# Fitting a nanobody to a YqzG/YhdC family protein

How can one small binding surface satisfy charged groups, oily side chains and exposed backbone at once? That is the problem posed by this site on a YqzG/YhdC family protein from Bacillales, where a helix lies beside a beta sheet. Charges that leave water need partners, while nonpolar groups need a close fit.

The target sequence: MFLCITATVMFLSISPSMQSTIQVTQAEEVPSYAKWGRLAVKTAIDKYPNAKLIDYEYQGSHRRKTSTVEKFKLWLKEDKKEFGLIVSIEYDIATEETMDIKITETKK

The starting binder, a 113-residue nanobody: DVQLQASGGGSVQAGGSLRLSCVASQNVSDVFLMGWYRQVPGSQRERVALIYEGSTYYAGSVEGRFTISRDNAKNSIYLQMNNLKPEDSAVYYCRANLGGDYWGQGTQVTVSS

A model of the two together, with the target as the first chain:
Amino acid sequence: MFLCITATVMFLSISPSMQSTIQVTQAEEVPSYAKWGRLAVKTAIDKYPNAKLIDYEYQGSHRRKTSTVEKFKLWLKEDKKEFGLIVSIEYDIATEETMDIKITETKK
Amino acid sequence: DVQLQASGGGSVQAGGSLRLSCVASQNVSDVFLMGWYRQVPGSQRERVALIYEGSTYYAGSVEGRFTISRDNAKNSIYLQMNNLKPEDSAVYYCRANLGGDYWGQGTQVTVSS
Repeated sequence: MFLCITATVMFLSISPSMQSTIQVTQAEEVPSYAKWGRLAVKTAIDKYPNAKLIDYEYQGSHRRKTSTVEKFKLWLKEDKKEFGLIVSIEYDIATEETMDIKITETKK
Repeated sequence: DVQLQASGGGSVQAGGSLRLSCVASQNVSDVFLMGWYRQVPGSQRERVALIYEGSTYYAGSVEGRFTISRDNAKNSIYLQMNNLKPEDSAVYYCRANLGGDYWGQGTQVTVSS
């Protein structure tokens, strides 16, 4: 049985009484790391264009003063070789612009 | 929270077919990576198939027999399993990357000789 991670409760400003007409935009802010996961995969495939992604794992984020680093473990297969990559993406918290991307090869 | 509900498991004889479904509680059109995994008791969970950005990956043991697909309008992914073998017997789990790493509760597949 896996640990259920209770995220910090972000209040939806929409009350139940308004569900019929104003149900605007509360959910889009939740999946922030999905954007970075997509970038991590794209970056990996651009660097290894003959490889296929065979698995992935989000390894968490590290908050700095003005930026955040998102870390992903990817498993790639190129021909007969399987190998891992750690992809770290640092972005500015205020603008969400990418500041740095670091790729490190790992054994599986 | 995203909930994934897997279904479509059951018992079949070797050579038979099953189609697994996984329905998400939220819109999955923005989810870039989804997949199926399986686990036999006493073993680690094994990846079976992934689908991402129009690409697919299959484990070698199922390639050519299994097909993963997604239907964003129904918030679902599927695993079509053909020419089933006893070695395919396991609990099958769907997985999605949507704001977090989410897993379905699993559906049992049993293939008898």

All structures and binding outcomes here are computed, and none is measured. Residues are numbered sequentially along each chain, without an antibody numbering scheme. Every swap is in the binder, and each variant is built on and compared with the reference, the best design so far.

## The helix, from CDR1 and CDR2

The binder's Glu53, in CDR2, forms a salt bridge with the target's Arg38. Would E53Y help or hurt the interaction? It is predicted to hurt. The variant has no reliable docked arrangement, plausibly because a neutral, bulky tyrosine cannot replace the charge pairing.

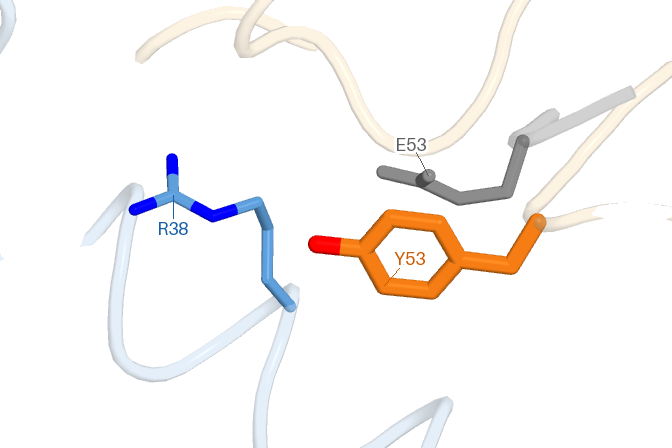
E53Y near the target's Arg38, with the old side chain in gray, the new one in orange and target residues in blue. Dashes in these pictures mark polar contacts in a single prediction; a bond that most other predictions lack is treated as absent in the text.

In CDR1, Asp30 makes a backbone hydrogen bond to the target's Arg38, and Phe32 rests against the target's Ala34, Gly37 and Arg38. Is D30L+F32L enhancing, neutral or detrimental for affinity? Detrimental, by prediction. The complex becomes uncertain. Leucine may cover the helix less well than a flat ring does, but either swap could be responsible.

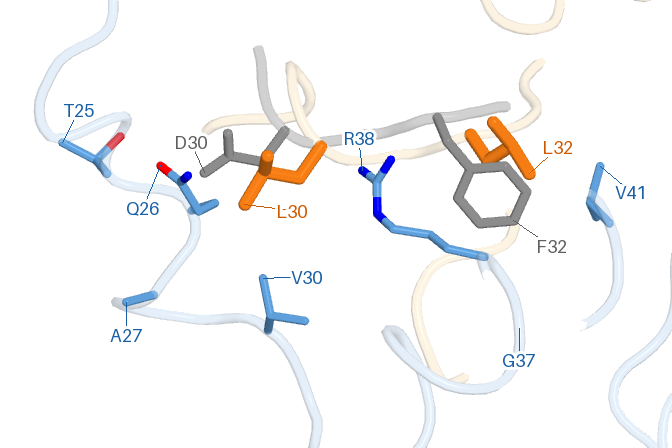
D30L+F32L, with target residues including Val30, Gly37, Arg38 and Val41.

If the binder carried E53D, shortening the acid that pairs with the target's Arg38, would binding get stronger? No, it is expected to weaken. No dependable binding mode emerges. Aspartate keeps the charge, so together with the tyrosine result this suggests that reach matters too.

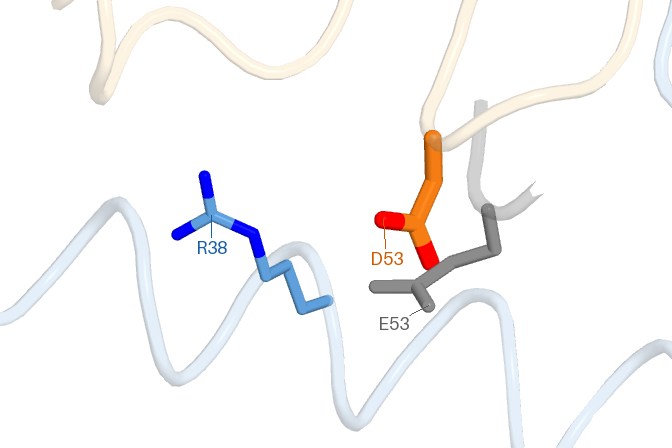
E53D beside the target's Arg38.

D30Q+Y57L changes Asp30, whose backbone bonds to the target's Arg38, and CDR2's Tyr57, which lies against the target's Ile54. Before it goes on an order sheet, does it hurt binding? Yes, predicted binding suffers. The binder's placement is unclear. Losing the broad ring over Ile54 could be costly, though the glutamine may share the blame.

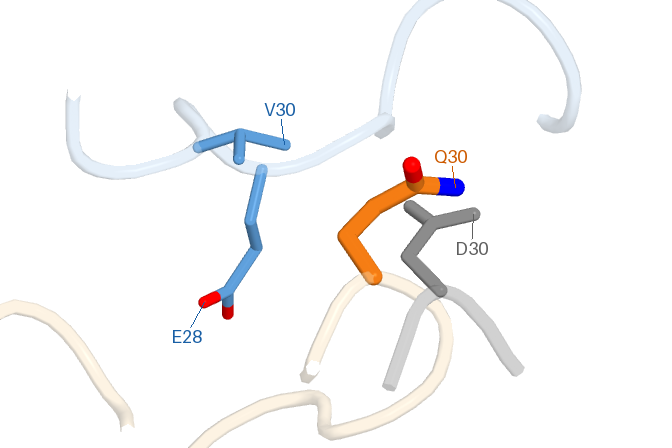
D30Q, with the target's Glu28 and Val30.

## The sheet and its surroundings, from CDR3

The binder's Arg95 forms a salt bridge with the target's Asp55, touches its Tyr56 and hydrogen-bonds to that tyrosine's backbone. Is R95Y an upgrade over the reference? No, it is a sideways move in predicted binding, and Arg95 stays.

The binder shifts, and both Tyr95 and Asn97 hydrogen-bond to Asp55. Its Leu33 also meets Asp55, and its Tyr52 reaches the target's Ile45. Meanwhile, the binder's Tyr37 loses its bond to Asp55, and Asp30 loses its bond to the target's Arg38. The gains and losses seem to cancel.

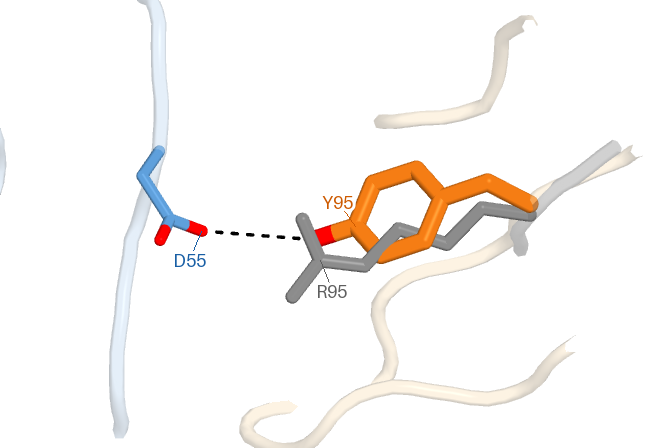
R95Y beside the target's Asp55, with the old binder overlaid on the new pose.

The binder's Gly99 only grazes the target's Pro31, Tyr33 and Ala34. Would G99R help or hurt? It is predicted to help, and this variant becomes the reference.

Arg99 lies against Tyr33 in a shifted pose, and the binder's Leu50 gains contact with the target's Leu53. Hydrogen bonds disappear between the binder's Gly100 and Asp101 backbones and Tyr33, and between its Tyr52 and the Leu53 backbone. Arginine's long chain and flat, charged tip suit an aromatic neighbor, which may outweigh those losses.

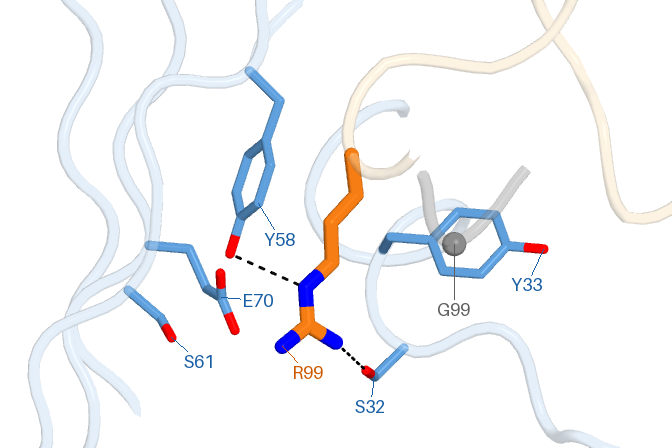
G99R with the target's Tyr33, Tyr58 and Glu70, the old binder overlaid on the new pose.

## Nonpolar contacts along the helix

The binder's Phe32 now covers the target's Ala34, Gly37, Arg38 and Val41. How would you classify F32P: enhancing, neutral or detrimental? The computed effect is detrimental. No convincing complex forms in the model. Proline is smaller and restricts the backbone, so in this loop it probably gives up helix coverage without compensation.

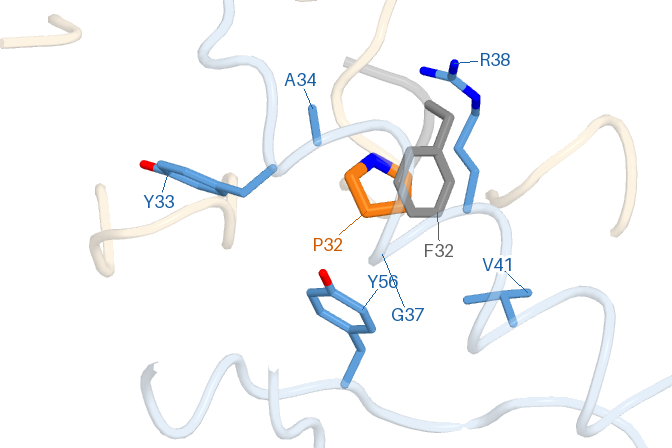
F32P among the target's Ala34, Gly37, Arg38, Val41 and Tyr56.

In CDR2, Tyr52 leans on the target's Val41. Would binding get stronger with Y52F, which removes just the hydroxyl? No, it is predicted to weaken, and the docking becomes doubtful. The contacts do not explain this, since Tyr52 has no hydrogen bond to the target in this reference.

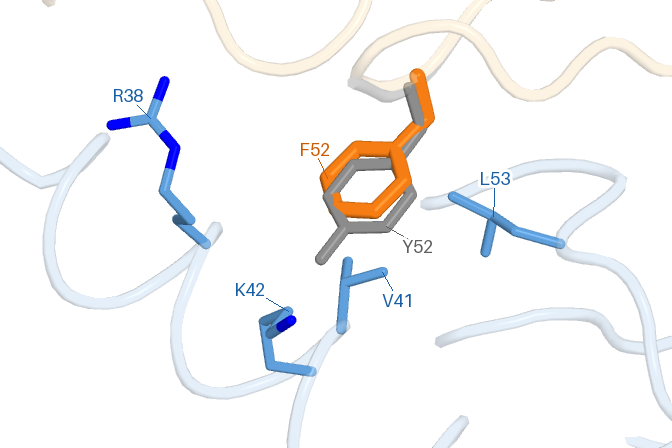
Y52F near the target's Arg38, Val41, Lys42 and Leu53.

The binder's Asp30 now only brushes the target's Pro31, Ala34 and Arg38, while Phe32 still covers the helix from Ala34 to Val41. Before ordering D30F+F32P, should you expect it to hurt binding? No, predicted binding improves greatly. This becomes the reference, carrying G99R along.

The pose shifts. Phe30 settles against the target's Val30, Pro31 and Ala34, and Pro32 meets its Tyr56. The binder's Tyr57 reaches the target's Lys77, and its Leu33 and Asn97 engage the target's Asp55, though Tyr37 loses its bond there. Since F32P alone fares worse, Phe30 makes the difference in the proline-containing loop, probably by covering a nonpolar patch that suits aspartate poorly. Whether Phe30 needs the proline is untested.

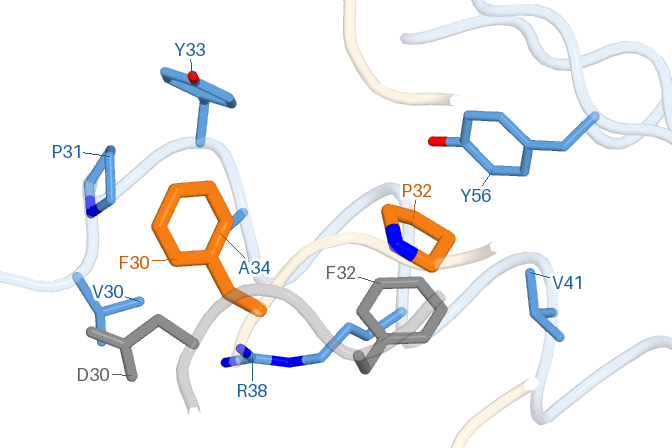
D30F+F32P, with the target's Val30, Pro31, Ala34 and Tyr56.

## Across the helix and sheet

The binder's Pro32 touches the target's Tyr56, and its Tyr57 spans the target's Lys52, Ile54 and Lys77. Is P32D+Y57D an upgrade? No, it is a large predicted downgrade, with no trustworthy pose. Nearby lysines might seem to invite an acid, but both swaps put short, charged groups where rings made contact. Their separate costs are unknown.

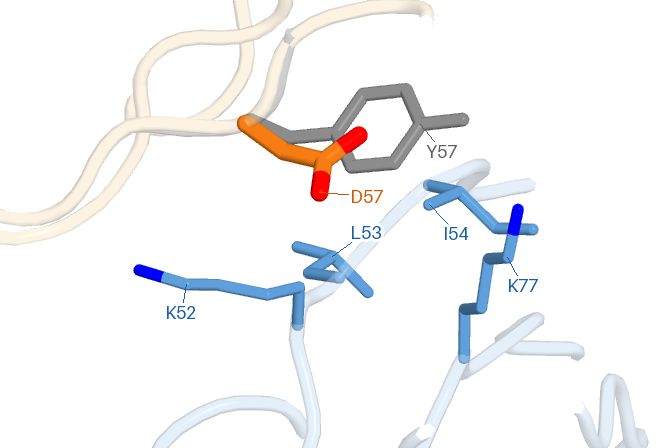
Y57D near the target's Lys52, Ile54 and Lys77, with the variant overlaid on the earlier pose.

The binder's Phe30 covers the target's Val30, Pro31 and Ala34. Its Arg99 now touches the target's Tyr33 and Tyr58 and forms a salt bridge with Glu70. Would restoring the original residues with F30D+R99G help or hurt? It hurts badly in the prediction. The binder finds no clear seat, which fits the loss of two side chains that each helped earlier.

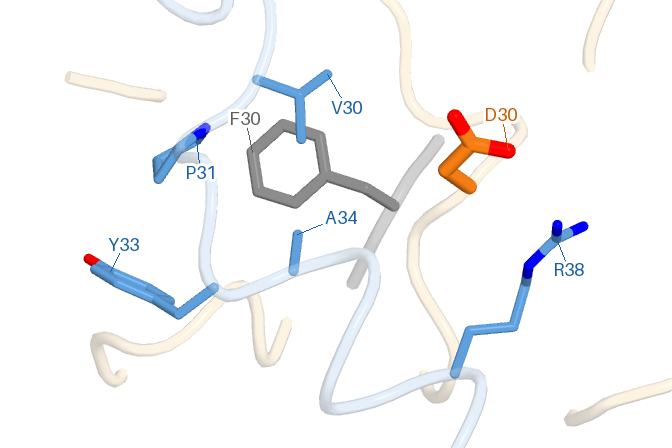
F30D, with the target's Val30, Pro31 and Ala34.

## The strand around Asp55

CDR1's Leu33 nestles against the target's Leu53, Asp55 and Tyr56. Is L33R enhancing, neutral or detrimental? It is computed to be strongly detrimental, and no credible arrangement results. Although Asp55 offers an opposite charge, arginine is probably too long and polar for this spot, and the binder's Arg47 and Arg95 already pair with that acid.

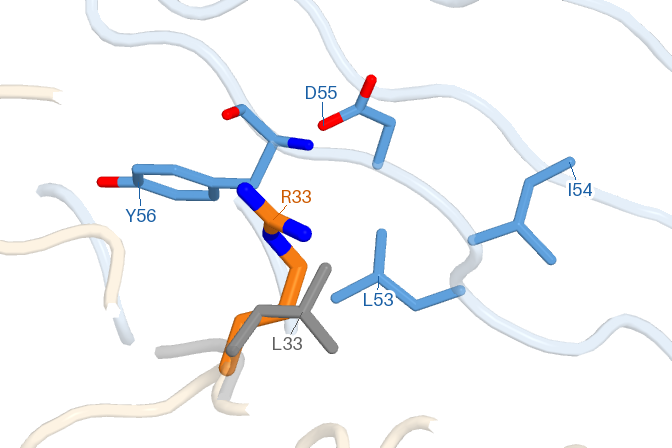
L33R beside the target's Leu53, Ile54, Asp55 and Tyr56, with the variant overlaid on the earlier pose.

If the binder carried L33F, keeping a nonpolar side chain against the same three target residues, would binding get stronger? No, it is expected to weaken sharply.

Phe33 touches all three, and hydrogen bonds appear from the binder's Phe30 backbone to the target's Arg38 and from its Tyr37 to Asp55. However, Pro32 leaves the target's Tyr56, Tyr57 leaves the target's Lys77, and Arg47 loses its bond to the target's Ile54 backbone. The larger ring may nudge neighboring contacts out of place.

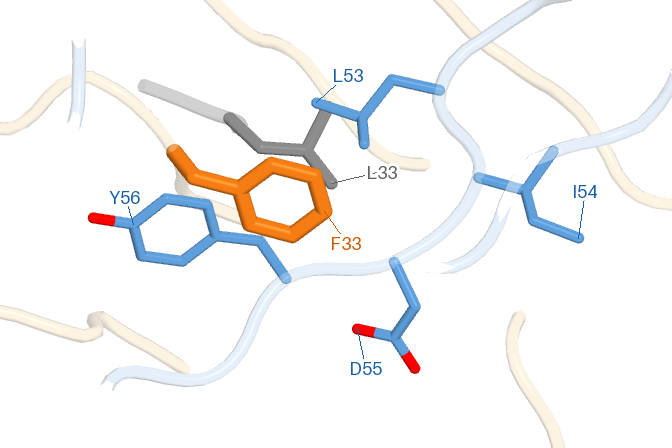
L33F against the target's Leu53, Ile54, Asp55 and Tyr56.

R95Y+R99G removes the binder's Arg95 salt bridge to the target's Asp55, along with Arg99's contacts with the target's Tyr33, Tyr58 and Glu70. Would an order for it buy weaker binding? Yes, predicted binding suffers heavily, and the pose is unresolved. The earlier single swaps point toward Arg99 as the larger loss, but they involved a different reference, so this remains an inference.

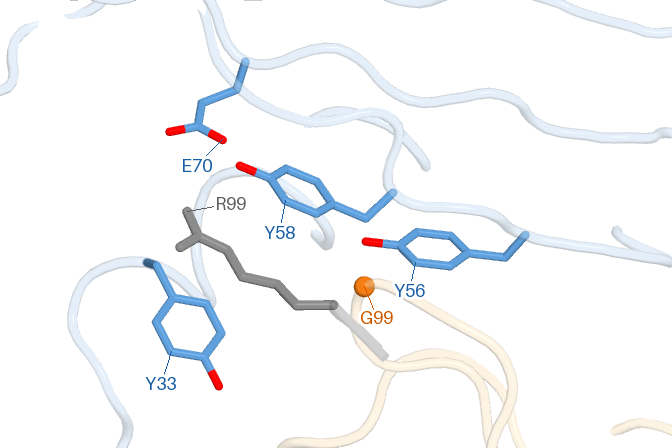
R99G near the target's Tyr33, Tyr58 and Glu70, with the variant overlaid on the earlier pose.

The binder's Pro32 and Leu33 both meet the target's Tyr56, with Leu33 also touching Leu53 and Asp55. Is P32N+L33I an upgrade? No, the prediction is a steep downgrade.

In the shifted complex, Asn32 has no lasting target contact, and Ile33 keeps only Leu53 and Tyr56. The binder's Tyr37 regains its bond to Asp55, but Asn97 loses its own. A looser loop or isoleucine's different branching could each spoil the fit.

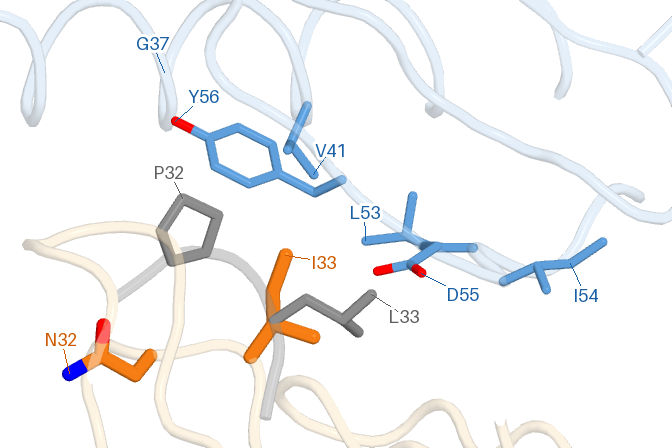
P32N+L33I, with target residues including Leu53, Asp55 and Tyr56.

## Around the target's Tyr33 and Tyr56

CDR3's Leu98 rests on the target's Tyr33. Would L98Y help or hurt? It is predicted to hurt considerably. Tyr98 still touches Tyr33, and nothing else changes in the contacts, so they leave the drop unexplained. Bringing two aromatic rings together does not guarantee a gain.

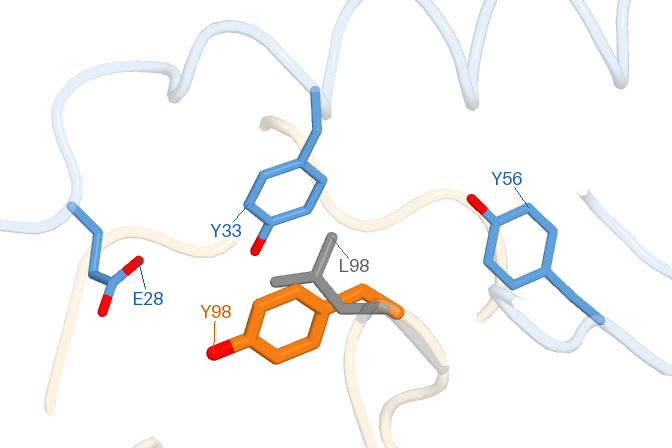
L98Y with the target's Glu28, Tyr33 and Tyr56.

The binder's Leu33 contacts the target's Leu53, Asp55 and Tyr56, while Leu50 in CDR2 contacts its Ile54. Is L33A+L50F enhancing, neutral or detrimental? Highly detrimental, according to the model.

The binder moves, leaving Ala33 touching only Tyr56 while Phe50 spreads from Leu53 to Tyr56. The binder's Glu53 regains its salt bridge with the target's Arg38, but Asn97 loses its bonds to Asp55 and the Tyr56 backbone. Bulk added at one position apparently fails to replace bulk removed at another, though neither swap is tested alone.

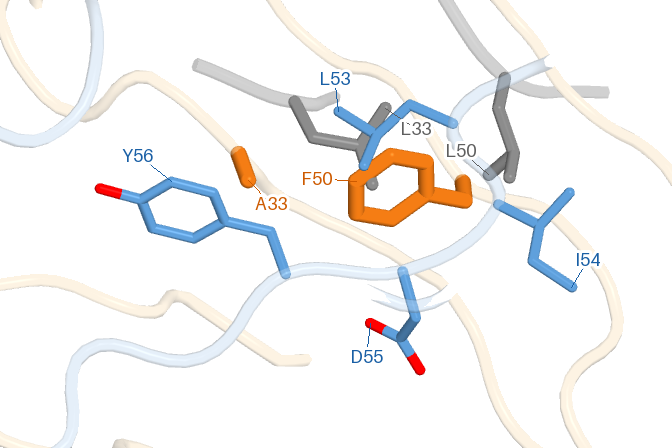
L33A+L50F along the target's strand from Leu53 to Tyr56.

If P32R replaced the binder's proline against the target's Tyr56, would binding get stronger? No, it is predicted to become much weaker, with no well-defined complex. Arginine releases the backbone restraint and brings a long, positive side chain near the target's Arg38, either of which could interfere.

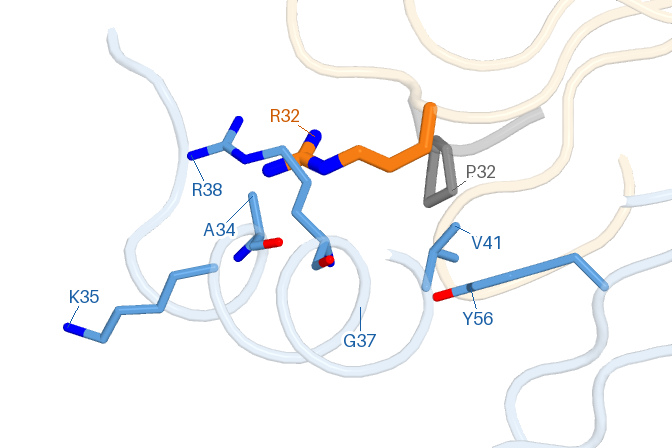
P32R near the target's Lys35, Arg38 and Tyr56, with the variant overlaid on the earlier pose.

## Where the helix meets the sheet

CDR1's Val28 makes no consistent target contact, while CDR2's Tyr52 touches the target's Val41 and Leu53. Before ordering V28I+Y52F, should you expect harm? Yes, predicted binding drops a long way, and the docking is uncertain. Y52F is the likelier cause, given its earlier result alone, but the contacts reveal no mechanism and Ile28 cannot be cleared.

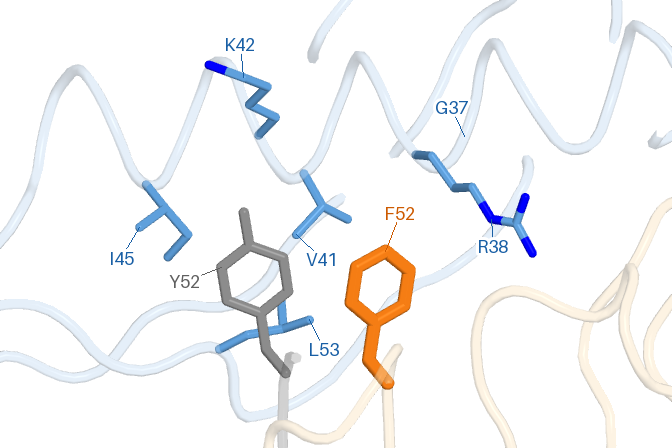
Y52F among the target's Arg38, Val41, Ile45 and Leu53.

## What this target wants

The best design carries D30F+F32P+G99R. Its predicted binding is far better than the starting design's, and its interface is modelled with confidence.

Its sequence: DVQLQASGGGSVQAGGSLRLSCVASQNVSFVPLMGWYRQVPGSQRERVALIYEGSTYYAGSVEGRFTISRDNAKNSIYLQMNNLKPEDSAVYYCRANLRGDYWGQGTQVTVSS

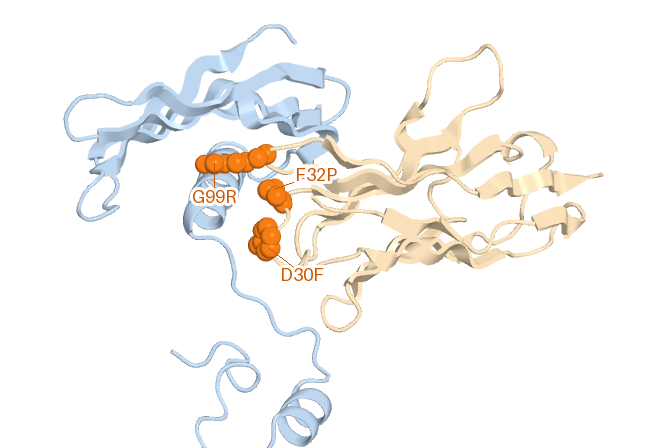
The final complex, with the target in pale blue, the binder in pale orange and side chains that differ from the start as orange spheres.

The predictions favor large side chains at two binder positions: phenylalanine at 30, covering the target's Val30, Pro31 and Ala34, and arginine at 99, lying against its Tyr33 and Tyr58 and pairing with Glu70. Between them, they favor compact nonpolar residues: Leu33 against the target's strand, Leu98 against its Tyr33, and Pro32 against its Tyr56, provided Phe30 accompanies the proline.

Along the strand, the favored design meets the target's Asp55 with Arg47, Arg95 and Asn97, and bonds to exposed target backbone through Arg47 and Asn97. Its Leu50 and Tyr57 cover the target's Ile54. Several of these residues are never varied alone, so their roles rest mainly on the modelled structure. The predictions also favor keeping tyrosine at binder position 52, and glutamate at 53 on the evidence of the starting pose.

They argue against arginine at binder positions 32 and 33, against aromatic replacements for Leu33 or Leu98, and against assuming that a conservative swap is harmless. Here they reward a close fit of neighboring residues more consistently than an added hydrogen bond.